# Substitutions in an antibody Fv against MA_4245

The target was UPF0251 protein MA_4245 from Methanosarcina acetivorans.

Target sequence: MKKCRGRPKCPRRVEQTPDITYFKPRGVPLSDLEVVSLTVEELEALRLVDIEGLRQEDAASRVGISRRAFWEDLKSARMKVAIALSKGKAIEIKGGNYIRAESSDINEDADT

Starting Fv: VH: EVQLVESGGGLVQPGGSLRLSCAASGFTFDDPVMNWVRQAPGKGLEWVGQIRGKSSSYTTHYAESVKGRFTISRDDSKNSLYLQMNSLKTEDTAVYYCARFGSVYSVIDYWGQGTTVTVSS VL: DIVMTQTPLSLSVTPGQPASISCKSSQSLLYKGVEEDLNWVLQKPGQSPQRLIYEASDRDSGVPDRFSGSGSGTDFTLKISRVEAEDVGVYYCMQLIPPKTFGQGTKLEIK

Computed backbone of the complex, before any changes:
């Protein structure tokens, strides 16, 4: 009975999902822009490390994956944002392999 | 500093063919969407078509009025945009502009001076 | 193709007075739920066209604040709060969802 056999990505635990899913340069119509797809778990990696300031090992534990897998998500996310900003592409937040951490969170929300 | 210069206009009979060129300078040519726009004598602007950049595999779009008769191509090594016009009709008589509408390299629209195509017997 | 209908086709305005130009599209210009890709373009006599407004309401750099764009969906308006002599020319609305299309144009003249 093995979990995460081979190289398929393990599901990431995500605490927030965005309502706003498009970011674009002004002055160029979206139909003329290339679009970089940023996955929901890639956005979560940015939030945990670059906004919340967690160490990568702590963020990886919170997401429910190995430190190496989290580092790869974070690296991919940072590269995608850098490409979009430096080359003037739109960013669409969609897809990914994740599980939402909502009302099923047990210990952090015990007083609800 | 940005320049777009059209050439290749002239007089042609109905059913004939003509190839227009647009030489670009002053910007990185290979990624912006490039457009052809025409203006018949005393009339308004009409978009003819576009070609996307290398990163979008040079995908083209055309106005219905020219689809199947006109072909847009580009040669990024020569900073050049082309319009091949076949099966020309008298209603294709116009000044033809190449244009780069706002892009990630400059959000300002740039237009050429235009080249005149006259289709008549 | 999306048809763009401008009204009026001609305006004659006393300097200092306002002007308003309507543009209607045959279908919604809201692209992917994100934006209306509609521009307003001015062609001054003897010049190439120049963009004034993009995304229905945003002024280009260097465009005076007396120009404003508004509208959504299928109905769009360009307003000039106080017309000046330099505003003479033909105004076009243009939608940018391929195949791109222009309105018929509105010629603005000074009385």

The site ran from Y22 to E34, with a second patch around G88. It offered basic K24 and R26, nonpolar P29 and L30, and acidic D32 and E34. Binder residues are marked VH or VL and numbered sequentially along each chain; unmarked residues are the target's. None of these binders was made or assayed, and all structures and binding effects are predictions. Each variant was built on the best design so far, the incumbent, and its substitutions were kept only where stated.

1. VL changed K to V at position 32, D to Y at 37 and E to A at 55. The lysine had grazed Y22 and L30, the aspartate had contacted P29 and the L30 backbone, and the glutamate had paired with K24. Computed binding went down sharply. No reliable pose emerged, so crowding by tyrosine and a lost salt bridge were only possible causes.

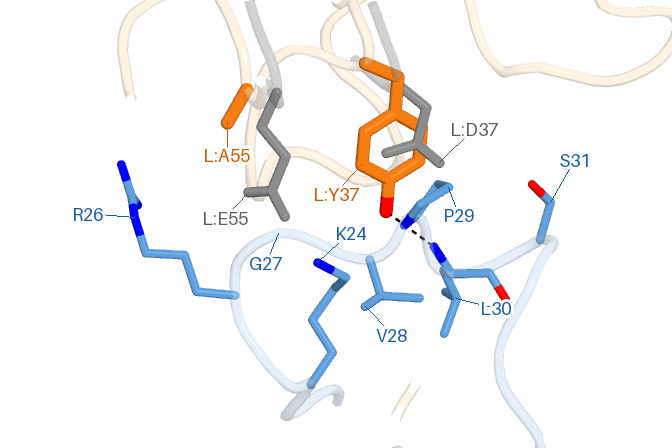
VL D to Y at 37 and E to A at 55 near K24 and P29, with old side chains gray, new ones orange and target residues blue. Only one of the repeated predictions is pictured each time, with dashes for its possible hydrogen bonds; only those that persist from model to model count as bonds in the text.

2. VL changed V to L at position 34, which lay against Y22 and L30, and E to I at 35, which bonded to K24 and the L30 backbone. The variant underperformed in silico. Both replacements packed against the target, but isoleucine could form neither the salt bridge nor the hydrogen bond, a likely cost.

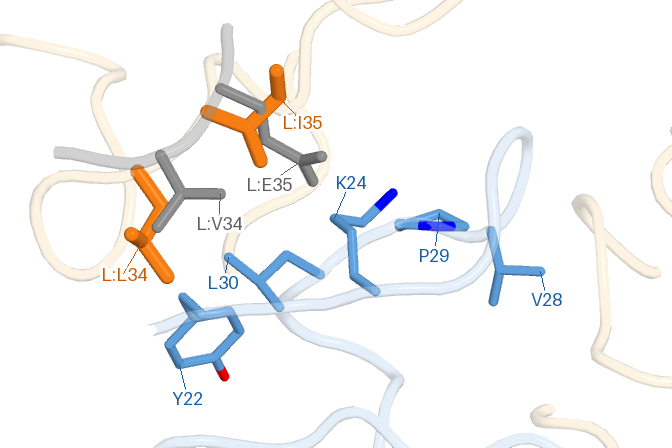
VL V to L at 34 and E to I at 35, with Y22, K24 and L30.

3. VH changed S to H at position 56, a hydrogen-bond partner of E34, and S to Y at 103, which grazed V28. Computed binding held roughly level. Histidine rested against E34 without those bonds, perhaps offset by a new salt bridge from VH R52 to D32.

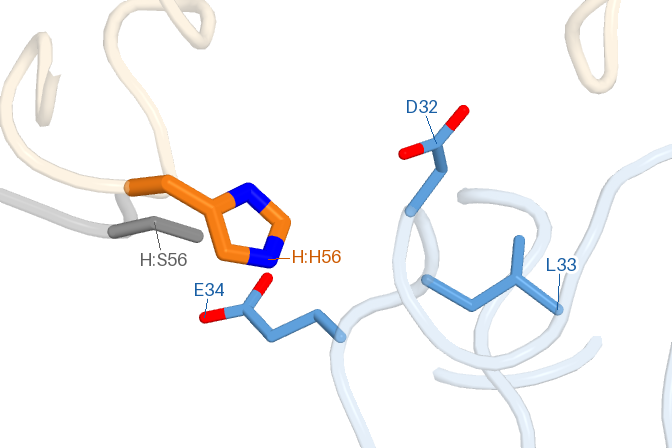
VH S to H at 56, beside E34.

4. VL changed Y to F at position 31, which covered L30 and S31, and I to Q at 97, at the edge of S31. The predicted effect was neutral. Glutamine packed against S31, and phenylalanine kept both ring contacts, suggesting that the hydroxyl was dispensable.

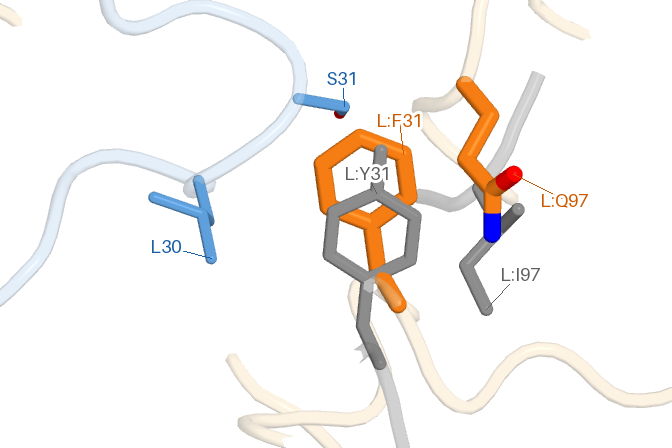
VL Y to F at 31 and I to Q at 97, with L30 and S31.

5. VH changed G to P at position 102 and V to P at 107, both near G27, while VL changed E to D at 35, a partner of K24. The ranking hardly moved. Neither proline added contacts, and the shorter acid still reached K24 and the L30 backbone, which may have sufficed.

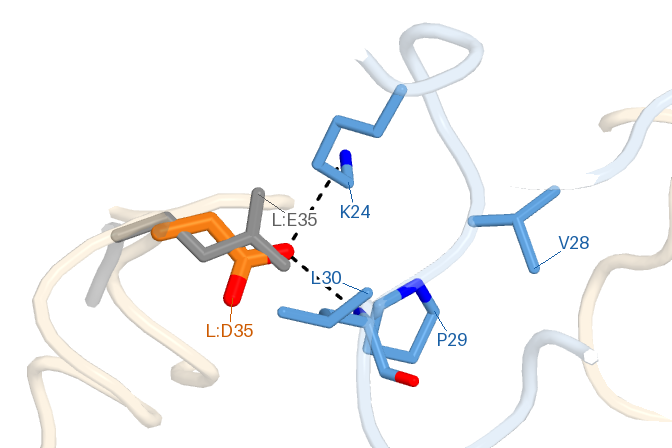
VL E to D at 35, with K24 and L30.

6. VH changed V to H at position 33 and R to V at 52, both against D32. VL changed K to I at 32, near L30, and Y to H at 54, against R26 and G27. The set was predicted to destabilize the complex. Without a dependable pose, no single cause could be identified.

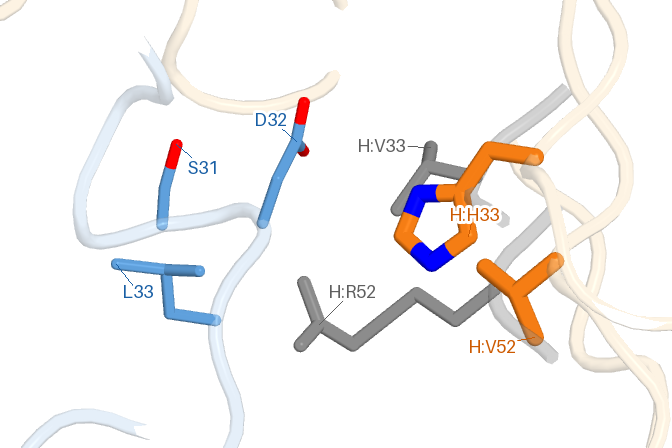
VH V to H at 33 and R to V at 52, around D32.

7. VH changed S to N at position 55, hydrogen-bonded to E34, and S to F at 103, near V28. VL changed E to D at 55, paired with K24. The variant ranked slightly better and became the incumbent. The contacts did not explain why: both polar interactions disappeared, and phenylalanine only brushed V28.

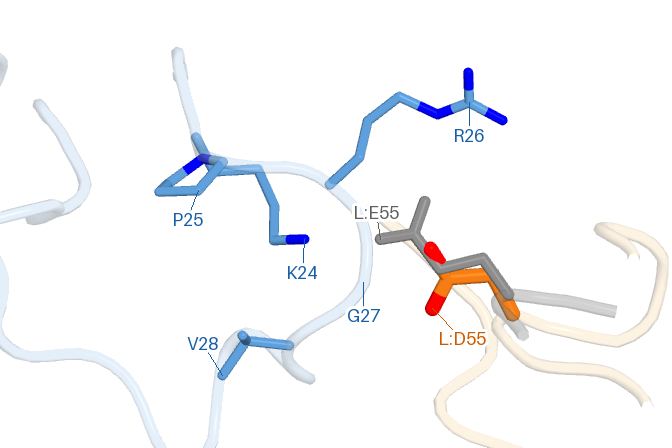
VL E to D at 55, near K24.

8. VH changed R to F at position 52, N to S at 55, F to S at 103 and Y to F at 105. The old residues had met, respectively, the S31–L33 backbone, E34, the edge of V28 and the S86 backbone. Computed binding was essentially unchanged. Backbone bonds were lost, but VH F52 packed against D32 and VH S55 bonded to E34, possibly compensating.

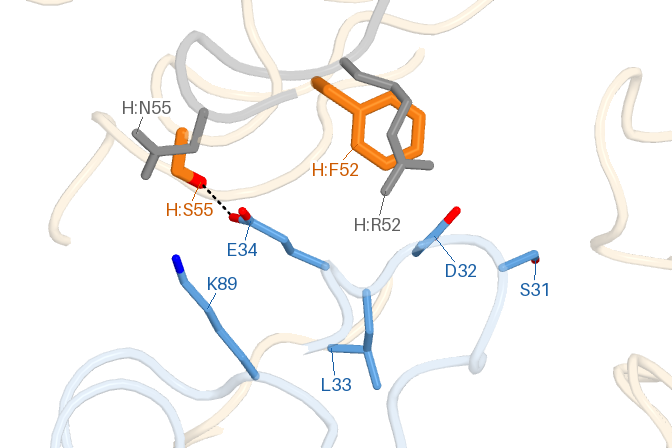
VH R to F at 52 and N to S at 55, with D32 and E34.

9. VH changed Y to F at position 105, bonded to the S86 backbone, and V to E at 107, which skimmed R26 and G27. The variant tied with the incumbent in silico. Phenylalanine met K87, and glutamate paired with R26 as VL D58 let go, so one salt bridge may simply have replaced another.

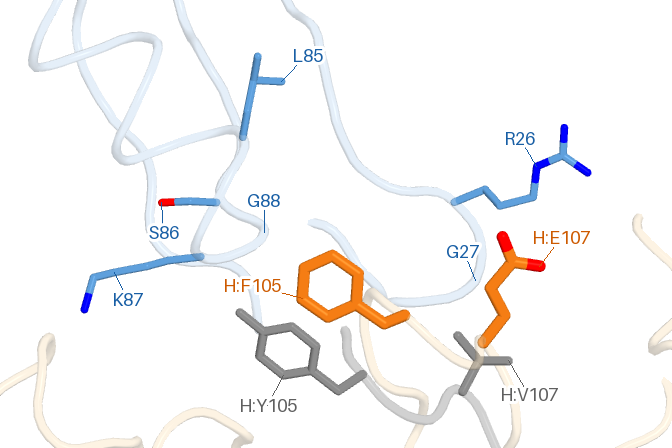
VH Y to F at 105 and V to E at 107, with R26, S86 and K87.

10. VH changed Q to Y at position 50, near D32, and VL changed D to M at 37, against P29. The predicted effect was negative. Methionine spread across P29, L30 and S31, while VH lost some packing on D32 and E34. The added bulk may have shifted the fit.

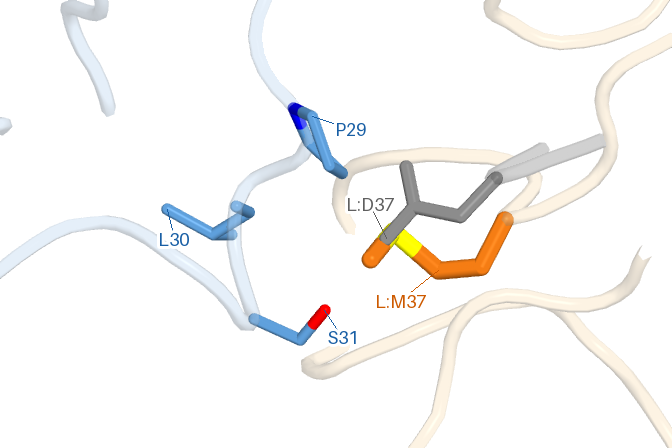
VL D to M at 37, with P29, L30 and S31.

11. VH changed N to S at position 55, against E34, and VL changed E to D at 35, bonded to K24 and the L30 backbone. Computed binding went down. Serine bonded to E34 and aspartate kept the salt bridge but, unlike in variant 5, missed the backbone. The shorter acid seemed less dependable at doing both jobs.

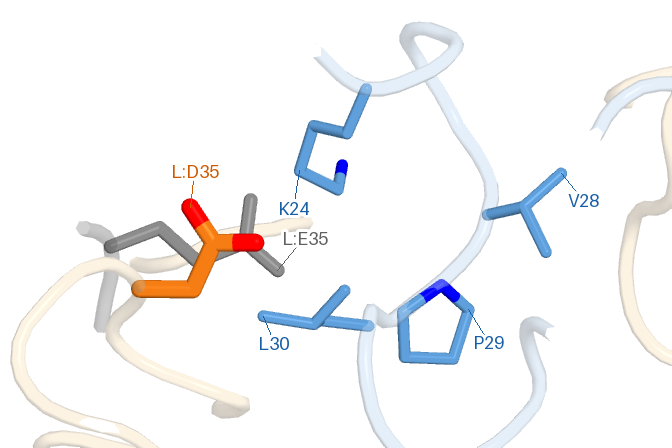
VL E to D at 35, with K24, P29 and L30.

12. VH changed Y to W at position 105, a partner of S86. VL changed K to M at 32 and V to A at 34, both against L30, and I to L at 97, near S31. The variant ranked far worse. No credible pose remained to show why, though alanine would offer Y22 and L30 less surface.

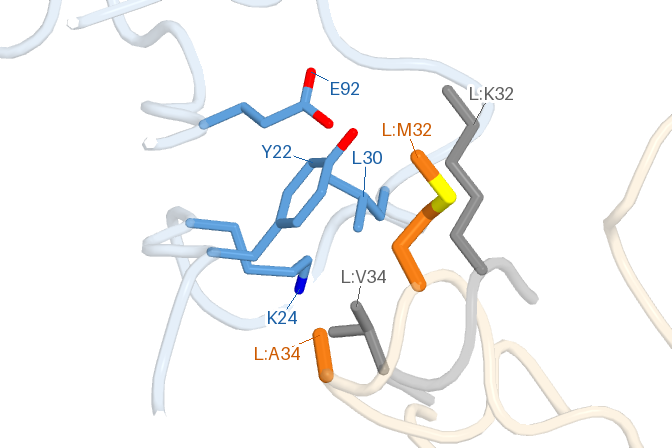
VL K to M at 32 and V to A at 34, with Y22 and L30.

13. VH changed N to S at position 55, V to P at 104, Y to F at 105 and V to E at 107. These had touched E34, G88, S86 and, faintly, R26. The combination was predicted to stabilize the complex and became the incumbent. Proline packed against P25, V28 and G88, phenylalanine against G88, and glutamate paired with R26. Since the last two substitutions had been neutral in variant 9, the rigid proline was a plausible contributor, though it was not separated from the serine.

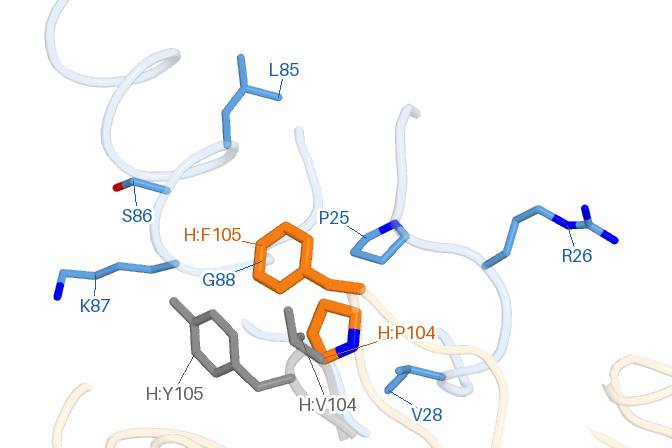
VH V to P at 104 and Y to F at 105, with P25, V28 and G88.

14. VH changed F to T at position 101, loosely touching G27–P29 and D32, and VL changed V to L at 34, against Y22 and L30. This pair ranked worse. Threonine bonded to D32 and leucine kept valine's partners, but VH P104 lost V28 and VH F105 lost G88, suggesting a less well seated loop.

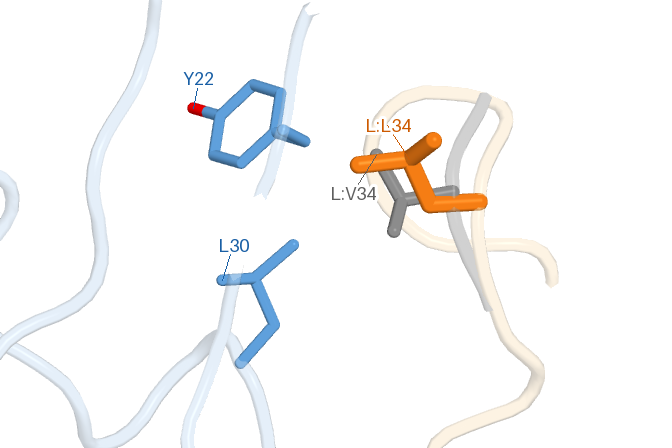
VL V to L at 34, with Y22 and L30.

15. VH changed G to I at position 53 and VL changed D to E at 58, neither in steady contact with the target. Computed binding stayed about the same. Isoleucine reached E34 and glutamate paired with R26, but losses at L30 and D32 may have cancelled those gains.

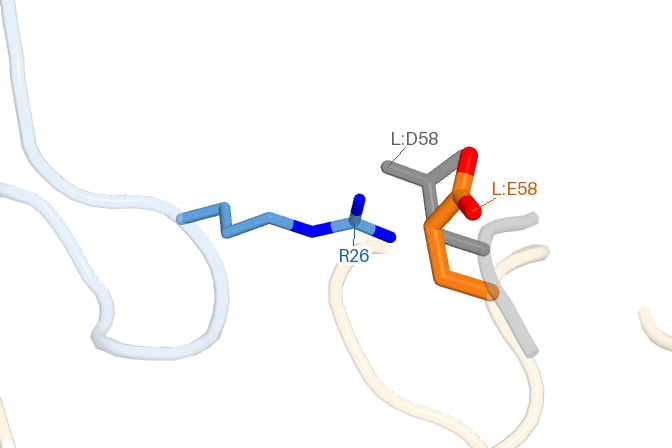
VL D to E at 58, beside R26.

16. VH changed F to S at position 103, which skimmed R26–V28. VL changed D to S at 37, which packed against P29 and hydrogen-bonded to L30 and S31. The variant outperformed the incumbent in silico and replaced it. Both serines made only light contact, while VL K32 gained packing on L30 and VL E35 on P29. A small neutral residue at VL 37 might have spared the cost of burying a charge, but neither substitution was tried alone.

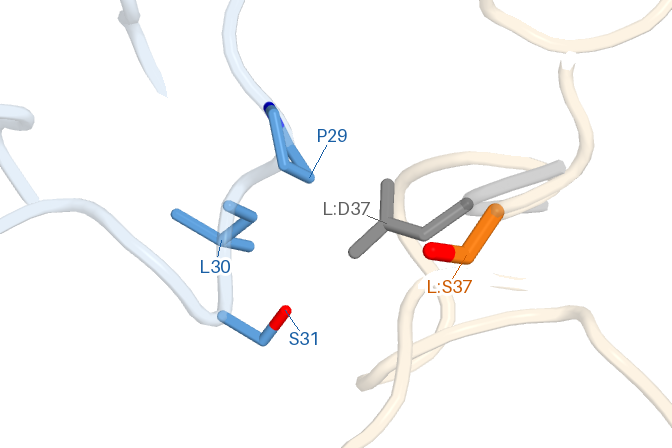
VL D to S at 37, with P29, L30 and S31.

17. VL changed V to I at position 34, against Y22 and L30, and I to R at 97, near S31. The predicted effect was negative. Isoleucine additionally reached K24 and arginine stayed peripheral, while VH lost some packing on R26, D32 and G88, perhaps because larger side chains displaced the target.

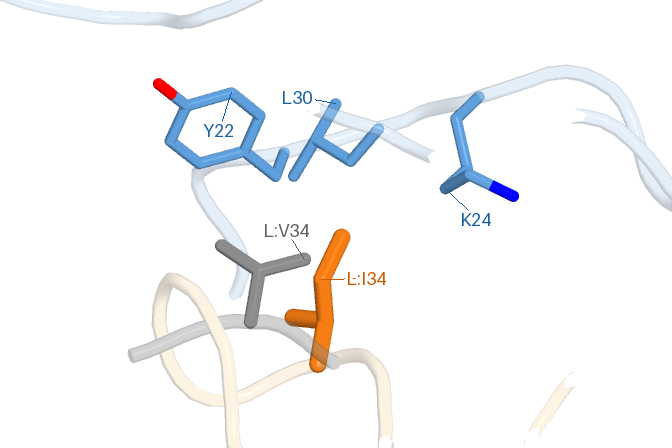
VL V to I at 34, with Y22, K24 and L30.

18. VH changed V to N at position 33, against D32. VL changed K to V at 32, against L30, Y to N at 54, against R26 and G27, and K to N at 100, paired with D32. Computed binding went down steeply. Each position lost most or all of its contact, and new polar bonds from VH to D32 and E34 apparently could not compensate.

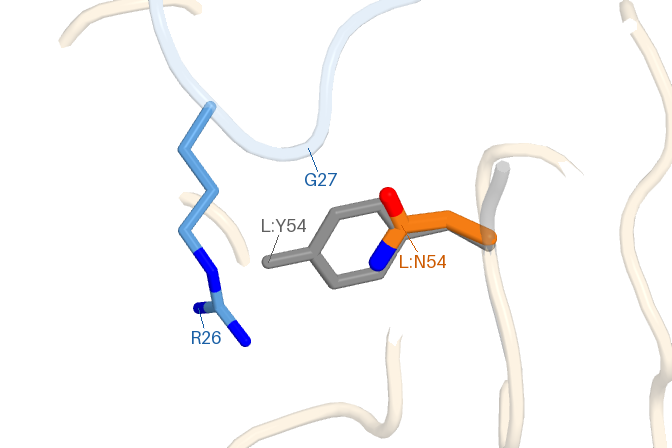
VL Y to N at 54, with R26 and G27.

Variant 16 was the best overall and ranked far better than the start, with a moderately confident predicted interface. Its net substitutions gave VH P104, F105 and E107, and VL S37 and D55.

Final Fv: VH: EVQLVESGGGLVQPGGSLRLSCAASGFTFDDPVMNWVRQAPGKGLEWVGQIRGKSSSYTTHYAESVKGRFTISRDDSKNSLYLQMNSLKTEDTAVYYCARFGSPFSEIDYWGQGTTVTVSS VL: DIVMTQTPLSLSVTPGQPASISCKSSQSLLYKGVEESLNWVLQKPGQSPQRLIYDASDRDSGVPDRFSGSGSGTDFTLKISRVEAEDVGVYYCMQLIPPKTFGQGTKLEIK

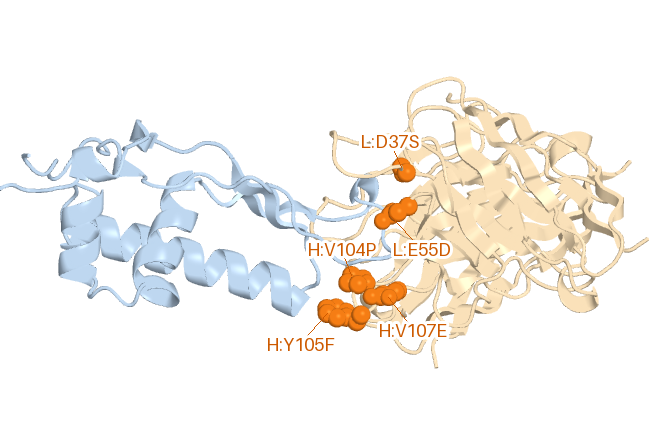
The final complex, with the target pale blue, the binder pale orange and side chains that differ from the start as orange spheres.

The predictions favored complementary charges around a closely packed nonpolar center. On the basic side, VL E35 reached both K24 and the L30 backbone, while VH E107 and aromatic VL Y54 met R26. On the acidic side, VL K100 and VH V33 met D32, while VH R52 and small polar VH S56 met E34. Between them, the best design placed proline at VH 104, aromatic rings at VH 105 and VL 31, leucine at VL 96, valine at VL 34 and a small neutral residue at VL 37.

Although substitutions always came in groups, the predictions argued against bulk at VL 37, replacing VL V34, removing the acid at VL 35, making VL K32 nonpolar, or stripping the contacts with D32 and R26 together. An extra contact often brought no predicted gain when others were lost elsewhere.